# Side-chain substitutions at a nanobody interface with a LuxR-type domain

Target, an HTH luxR-type domain-containing protein from Actinomycetota: MLERGVPHPTSSQRQQEIRKAFDALTPRQREICALISEGLINEEIANQLTVEPASVKRAVTRILATLGLRNRTQIAIGWFKAGM

Starting nanobody: QVQLQESGGGLVQPGGSLRLSCAASGLTDSIKAMGWFRQAPGKEREFVAMIRIIFDIPDYADSVKGRFTISRDNGKNTVYLQMDSLKPEDTAVYYCAAGLEPSPYNRDEDKYDSWGQGTQVTVSS

In silico complex, binder last:
């Protein structure tokens, strides 16, 4: 692992802004974002959270609208950029 | 509340390059997306490219993917459109646009609240 110094101002600033965007989500919605970023599909997420797959699908739609993202791949990209 | 000023348009030969700039001023902290649209004579205005400001995630129309690159300069609230391998069908007035609300539908022009006045790009022999 490369030794890392103080985060670059632009990188740290962007990371903090992305984290702030995720704060607009509920804790359950952020949990779903984390699972999406781990590569789980809606049925696997539903099983892990003990909900119906349709509930996960609706949650993803709401997450996309709140974050202004086009698809779940962008949720994963945003989650990674937030350093989570 | 947000003003946009485009620059960098002009006349270029097929295969050439141009770089458009869009400077945002006013209440720029409220901008969630910035993008480029274009309108050729007699045609509907169409999506070209956009970038999600917070996430720094670009999106491109299929017709320009691989030839155009959108980027931004946070320190100056400026968005750029690098246009390479230009073709006569790229001839249009190019408009910069800014969206003040997050949306998954930022290819749709009705998601943009502020518009520049446009800059002419002409690709001709």
């Amino acid at each position: 692992m490369l030794e890392r110094g103080v985060p670059h101002p632009t990188s740290s600033q962007r990371q903090q802004e992305i984290r702030k965007a995720f704060d607009a989500l509920t804790p359950r919605q952020r949990e779903i974002c984390a699972l999406i970023s781990e590569g789980l599909i809606n049925e696997e997420i539903a099983n892990q959270l003990t909900v119906e797959p349709a509930s996960v699908k609706r949650a993803v739609t709401r997450i996309l609208a709140t974050l202004g993202l086009r698809n779940r791949t962008q949720i994963a990209i945003g989650w990674f950029k937030a350093g989570m | 509340q947000v003003q946009l000023q485009e620059s960098g348009g002009g006349l270029v030969q097929p295969g050439g390059s141009l770089r458009l700039s869009c400077a945002a001023s006013g209440l720029t902290d409220s901008i969630k997306a910035m993008g480029w649209f274009r309108q050729a004579p007699g045609k509907e205005r169409e999506f070209v490219a956009m970038i999600r400001i917070i996430f720094d995630i670009p999106d491109y129309a299929d017709s320009v993917k691989g030839r155009f690159t959108i980027s931004r300069d946070n320190g100056k609230n400026t968005v750029y459109l690098q246009m390479d391998s230009l073709k006569p069908e790229d001839t249009a007035v190019y408009y910069c646009a800014a969206g003040l609300e997050p949306s998954p539908y930022n290819r749709d022009e009705d998601k943009y609240d502020s518009w520049g006045q446009g800059t002419q790009v002409t690709v001709s022999s």

Residues were numbered sequentially along each chain, without an antibody numbering scheme. The site comprised helical target residues, including Arg14, Glu17, Ile18, Ala21, Phe22, Leu64 to Leu67, Gln74, Ile77, Gly78 and Lys81, and the loop from Gly68 to Arg70. The starting binder met it mainly through CDR2, while CDR3 placed Pro104 against target Ala65.

All structures and binding effects were computed, and none was tested experimentally. Each variant was made from, and compared with, the best design so far. Every substitution was in the binder, and all contact partners named below belong to the target.

## The CDR2 contacts and the CDR3 edge

The first variant carried I57G, at a CDR2 isoleucine that packed against target Gln74 and Ile77. By the modeled estimate, I57G was a large loss for binding. No reliable bound structure emerged. Glycine removes the side chain and loosens the backbone, either of which could have undermined the packing against this helix.

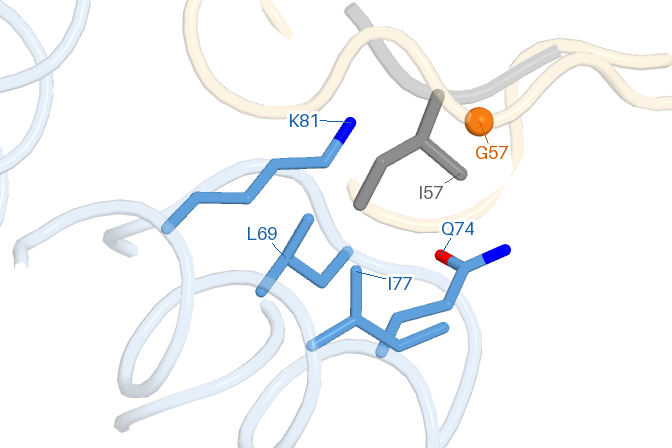
I57G laid onto the earlier design's pose near target Leu69, Gln74, Ile77 and Lys81, with the old side chain gray, the new one orange and target residues blue. The close-ups each come from a single predicted structure, whose polar contacts are dashed; only those that persist from model to model count as bonds in the text.

The next variant combined I54G and D56Q in CDR2. Ile54 lay against target Glu17 and Ile18, while Asp56 formed a salt bridge with Arg14 and a backbone hydrogen bond to Lys81. Predicted binding after these substitutions was much weaker, and the binder's placement became uncertain. A hydrophobic side chain and a negative charge had been removed together, so their contributions could not be separated.

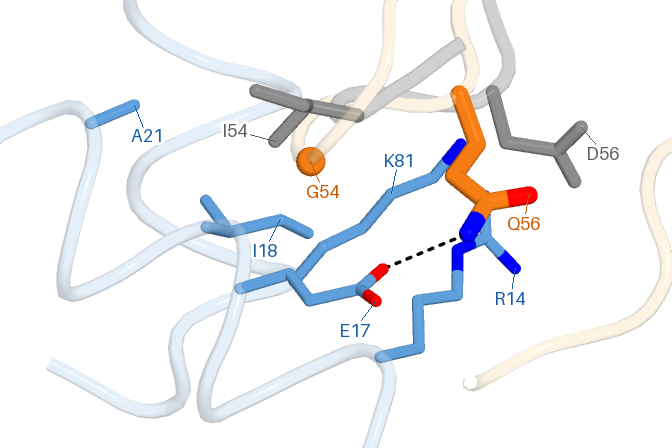
I54G and D56Q with target Arg14, Glu17, Ile18, Ala21 and Lys81.

D56T altered the same aspartate and was paired with S103T, at a CDR3 serine that only grazed target Gly68 and Leu69. The modeled complex was likely far looser than with the best design so far, and its geometry was unresolved. Threonine cannot form a salt bridge with target Arg14, although the extra methyl group at binder position 103 may also have mattered.

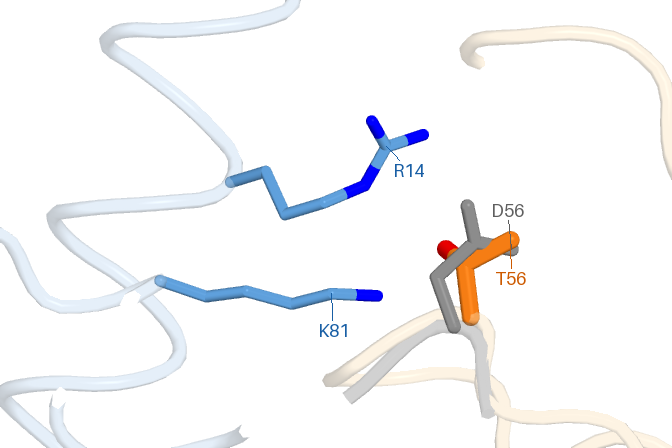
D56T laid onto the earlier design's pose beside target Arg14 and Lys81.

S103L then changed that lightly contacting serine alone. With S103L, predicted binding weakened sharply, leaving no dependable pose. The serine's sparse contacts did not explain so large an effect. The position may have had little room for a larger side chain, or serine may have supported the shape of CDR3.

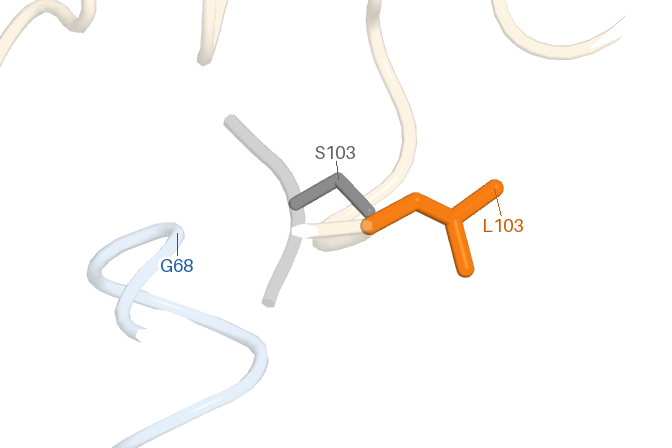
S103L beside target Gly68.

## The Arg14 region and the hydrophobic patch

D56E, at the salt bridge to target Arg14, was combined with D110G, at a CDR3 residue with no persistent target contact. The likely effect in the models was stronger binding, and this variant became the best design so far. Glu56 kept the salt bridge and packing with Arg14 but lost the backbone hydrogen bond to Lys81. Gly110 made no steady contact, and binder Asp59 gained a hydrogen bond to target Gln74. The longer acid may have let CDR2 settle differently while preserving the charge pair, but neither substitution was tested alone.

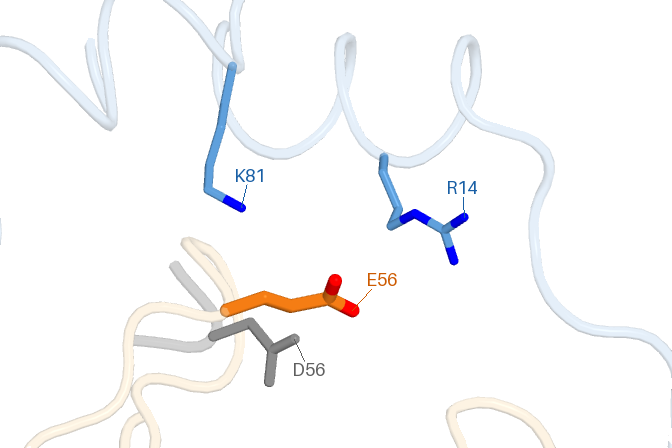
D56E with target Arg14 and Lys81.

F55G and I57F were introduced together. Binder Phe55 covered a largely hydrophobic patch of target Ile18, Ala21, Phe22, Leu67, Leu69 and Gly78, and Ile57 rested on Gln74 and Ile77. In essence, the pair pushed predicted binding steeply downward. No convincing complex was obtained. A ring at position 57 apparently could not replace the one removed at 55, and may itself have fitted poorly.

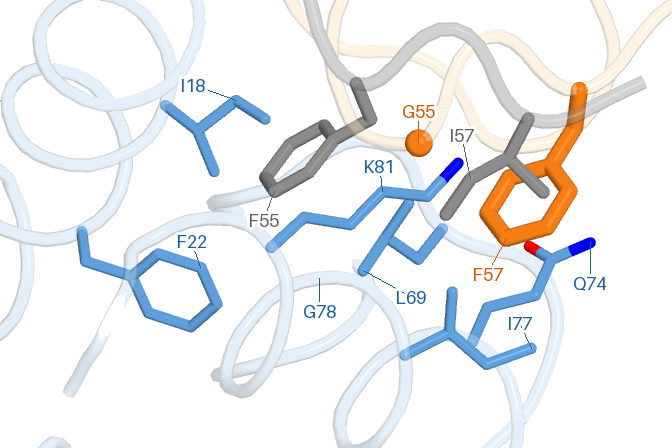
F55G and I57F among target Ile18, Phe22, Leu69, Gln74, Ile77, Gly78 and Lys81.

I54R replaced the isoleucine on target Glu17 and Ile18, and P102Y replaced a CDR3 proline that brushed the stretch from Ala65 to Gly68. As computed, the combination was a major loss for binding, with no well-defined pose. Arginine might have paired with Glu17, but it also brought a positive charge toward Ile18 and Arg14. Exchanging proline for a bulky tyrosine could equally have disturbed CDR3.

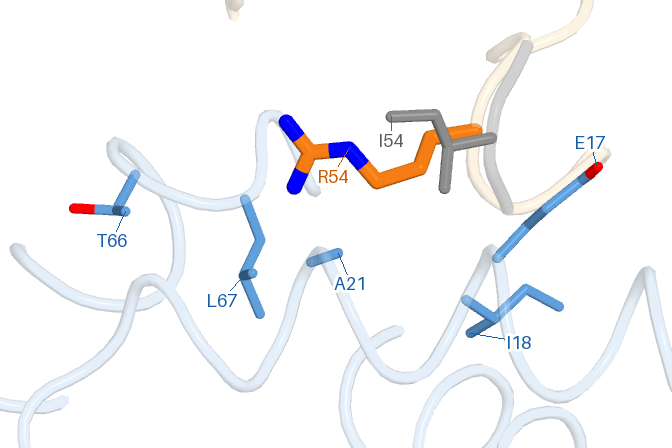
I54R near target Glu17, Ile18, Ala21, Thr66 and Leu67.

## Around the Gly68 to Arg70 loop

N106Y changed a CDR3 asparagine that made only marginal contact with target Gly68. Predicted binding after N106Y was stronger, and the substitution was carried forward. Tyr106 packed against Gly68. Glycine leaves the target backbone exposed, which probably offered a suitable surface for a flat aromatic ring.

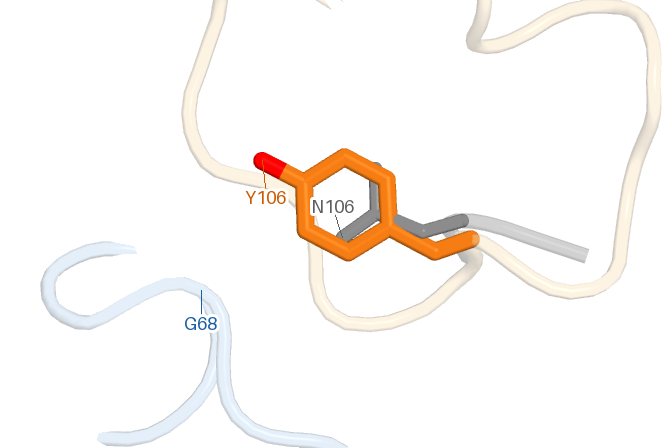
N106Y beside target Gly68.

R52I and I54L followed in CDR2. Binder Arg52 hydrogen-bonded to the Gly68 backbone and to Gln74 and packed on Leu69, but sat near the like charge of Arg70. Ile54 still lay on Glu17 and Ile18. The modeled complex was likely about as tight as with the best design so far, which was retained.

Ile52 kept only the Leu69 packing, while Leu54 preserved the isoleucine's contacts and added a backbone hydrogen bond to target Arg14. Elsewhere, binder Phe55 lost contact with Ala21, and Asp59 lost its bond to Gln74. Relief of charge repulsion and the new bond may have offset these losses.

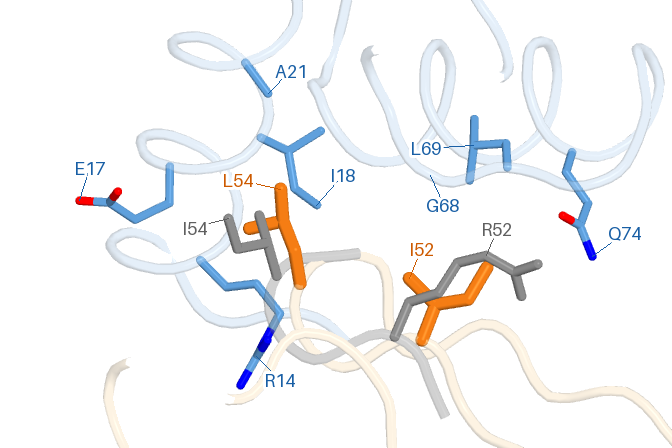
R52I and I54L with target Arg14, Glu17, Ile18, Ala21, Gly68, Leu69 and Gln74.

I57V was paired with D59I. Ile57 now touched target Lys81 as well as Gln74 and Ile77, and Asp59 packed against Arg70, formed a salt bridge with it and hydrogen-bonded to Gln74. With these substitutions, predicted binding weakened greatly, and the binder could not be placed reliably. Isoleucine can make neither of the aspartate's polar interactions, though the shorter valine may have shared the responsibility.

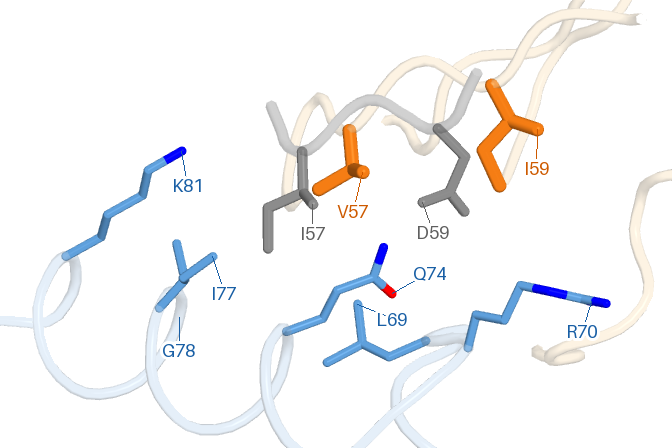
I57V and D59I near target Leu69, Arg70, Gln74, Ile77, Gly78 and Lys81.

## The center and flanks of CDR2

I54L, at the Glu17 and Ile18 contact, was next combined with F55M, at the phenylalanine spanning the target's hydrophobic patch. The likely effect was that modeled binding became neither clearly stronger nor weaker, and the pair was not adopted. Leu54 again added the backbone bond to Arg14. Met55 packed on Ile18, Phe22 and Leu69 and made a backbone hydrogen bond to Lys81, but lost Ala21, Leu67 and Gly78. A long, flexible hydrophobic side chain seemed able to cover the core of the patch, at least alongside Leu54.

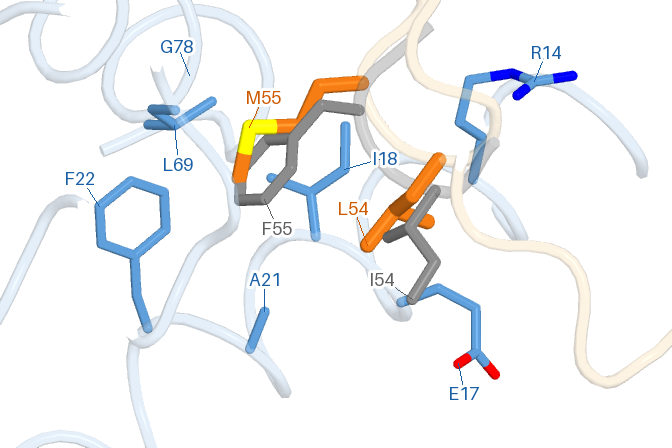
I54L and F55M with target Arg14, Glu17, Ile18, Ala21, Phe22, Leu69 and Gly78.

D59Y changed only the aspartate that engaged target Arg70 and Gln74. Put simply, D59Y drove predicted binding far downward, and no trustworthy pose remained. The lost negative charge was a plausible cause, possibly compounded by the bulk of the ring.

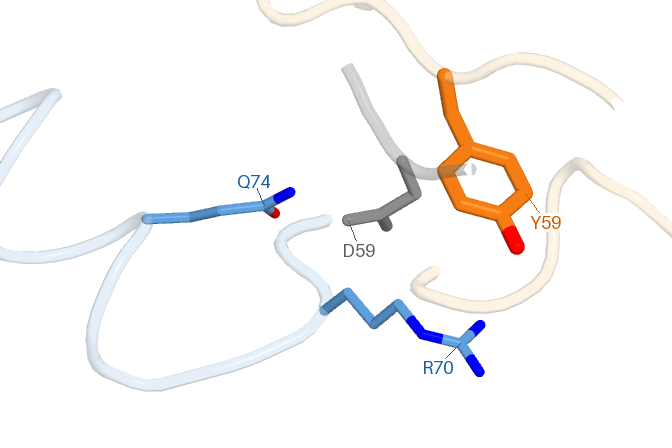
D59Y beside target Arg70 and Gln74.

D59A altered the same aspartate, together with Y106E at the CDR3 tyrosine lying on target Gly68. On the computed evidence, this pair was a large loss for binding. Ala59 had no steady contact, and Glu106 left Gly68 to pack against Arg70 and form a salt bridge with it. Binder Glu56 regained the backbone bond to Lys81, and Arg52 was no longer close to Arg70. An acid supplied from CDR3 thus appeared insufficient to replace the combined contacts of Asp59 and Tyr106.

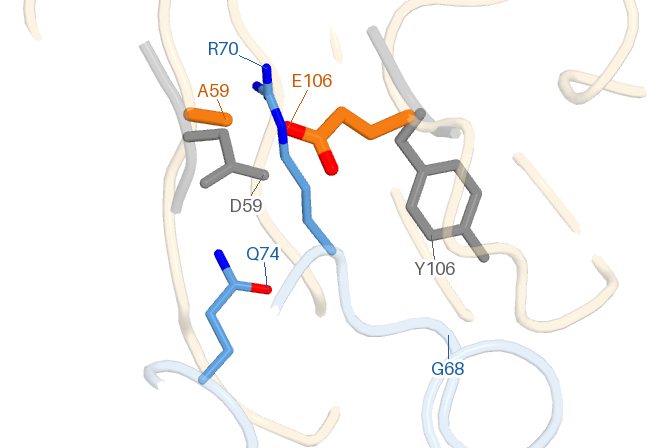
D59A and Y106E with target Gly68, Arg70 and Gln74.

## The Arg70 surroundings and the helical face

I54L, again at the Glu17 and Ile18 contact, was combined with R107L, at a CDR3 arginine close to the like charge of target Arg70. Predicted binding after these substitutions was stronger, and both entered the best design so far. Leu54 kept its packing and made the backbone bond to Arg14, Leu107 only grazed Arg70, and binder Phe55 lost its Ala21 contact. Removing the repulsion between arginines was a reasonable explanation, since I54L had brought no net gain in its earlier pairings. Neither substitution was isolated, however.

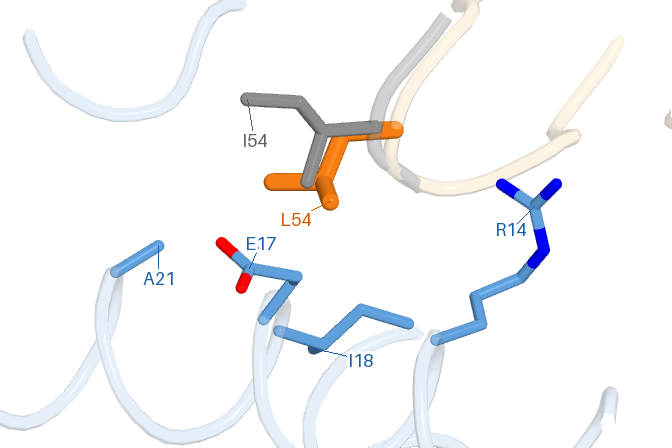
I54L with target Arg14, Glu17, Ile18 and Ala21.

I57G was then combined with S103I. Ile57 packed on target Gln74 and Ile77, and Ser103 lightly touched Ala65, Gly68 and Leu69. The modeled complex was likely much looser than with the best design so far, and its arrangement was uncertain. This agreed with the earlier single substitutions, in which removing side chain 57 or enlarging side chain 103 had each been unfavorable.

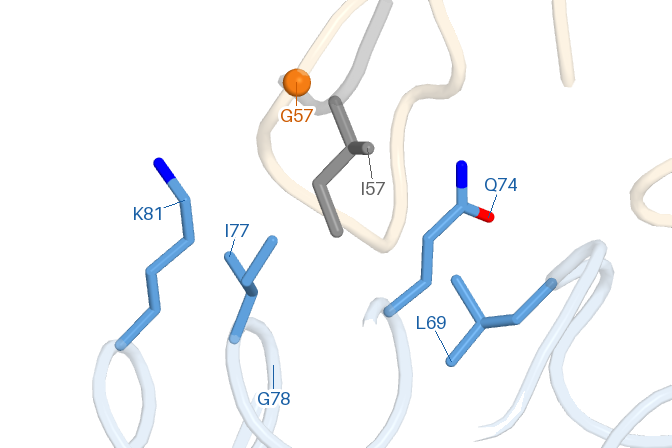
I57G laid onto the earlier design's pose near target Leu69, Gln74, Ile77, Gly78 and Lys81.

E56Y and D59S replaced the two CDR2 acids, which paired with target Arg14 and Arg70, respectively. With both substitutions, predicted binding weakened drastically, and no credible pose was found. Neither new residue could form a salt bridge, so the loop had probably lost an electrostatic anchor on each side of its hydrophobic center.

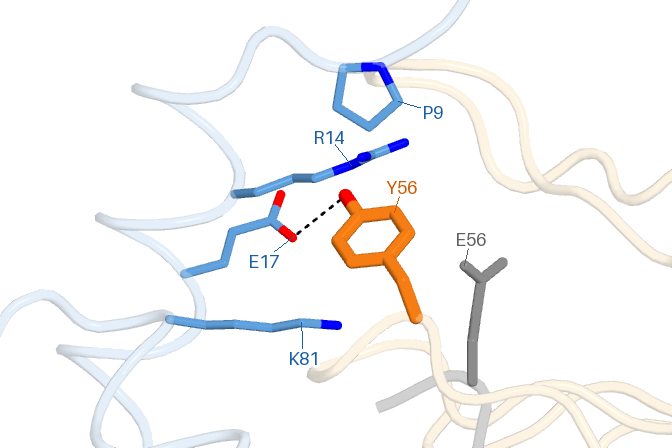
E56Y near target Pro9, Arg14, Glu17 and Lys81.

F55V changed the phenylalanine that packed on target Ile18, Phe22, Leu67, Leu69 and Gly78 and made a backbone hydrogen bond to Lys81. The likely effect of F55V was weaker modeled binding, and it was not adopted. Val55 retained the backbone bond but packed only on Ile18. Valine was probably too short to reach Phe22 and Leu69, both of which methionine had contacted.

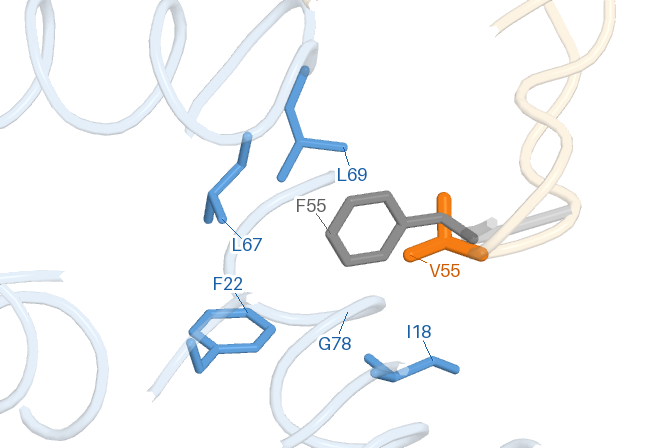
F55V with target Ile18, Phe22, Leu67, Leu69 and Gly78.

## The final design and the preferences of the site

The best design overall carried I54L, D56E, N106Y, R107L and D110G. It was predicted to bind far better than the starting nanobody, with a confidently modeled interface.

Final nanobody: QVQLQESGGGLVQPGGSLRLSCAASGLTDSIKAMGWFRQAPGKEREFVAMIRILFEIPDYADSVKGRFTISRDNGKNTVYLQMDSLKPEDTAVYYCAAGLEPSPYYLDEGKYDSWGQGTQVTVSS

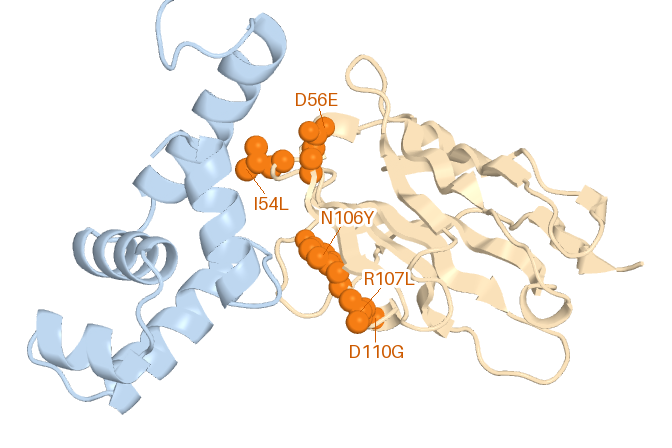
The whole final complex, with the target pale blue, the binder pale orange and side chains that differ from the start as orange spheres.

The predictions favored a hydrophobic CDR2 center flanked by two acids. Binder position 55 suited phenylalanine, or methionine alongside Leu54, long enough to reach target Ile18, Phe22 and Leu69. Position 54 accepted leucine or isoleucine against Glu17 and Ile18, and position 57 did best with isoleucine against Gln74 and Ile77. An acid at 56 paired with target Arg14, and aspartate at 59 engaged Arg70 and Gln74. Every variant lacking either acid fared much worse, although only position 59 was changed alone. Binder Arg52 supplied hydrogen bonds but appeared replaceable in one pairing.

In CDR3, the predictions favored tyrosine at 106 against target Gly68 and, less certainly, an uncharged residue at 107 near Arg70. Binder Pro104, which packed on target Leu64 and Ala65, was never varied. The models argued against shrinking the hydrophobic CDR2 side chains, neutralizing either acid or enlarging Ser103.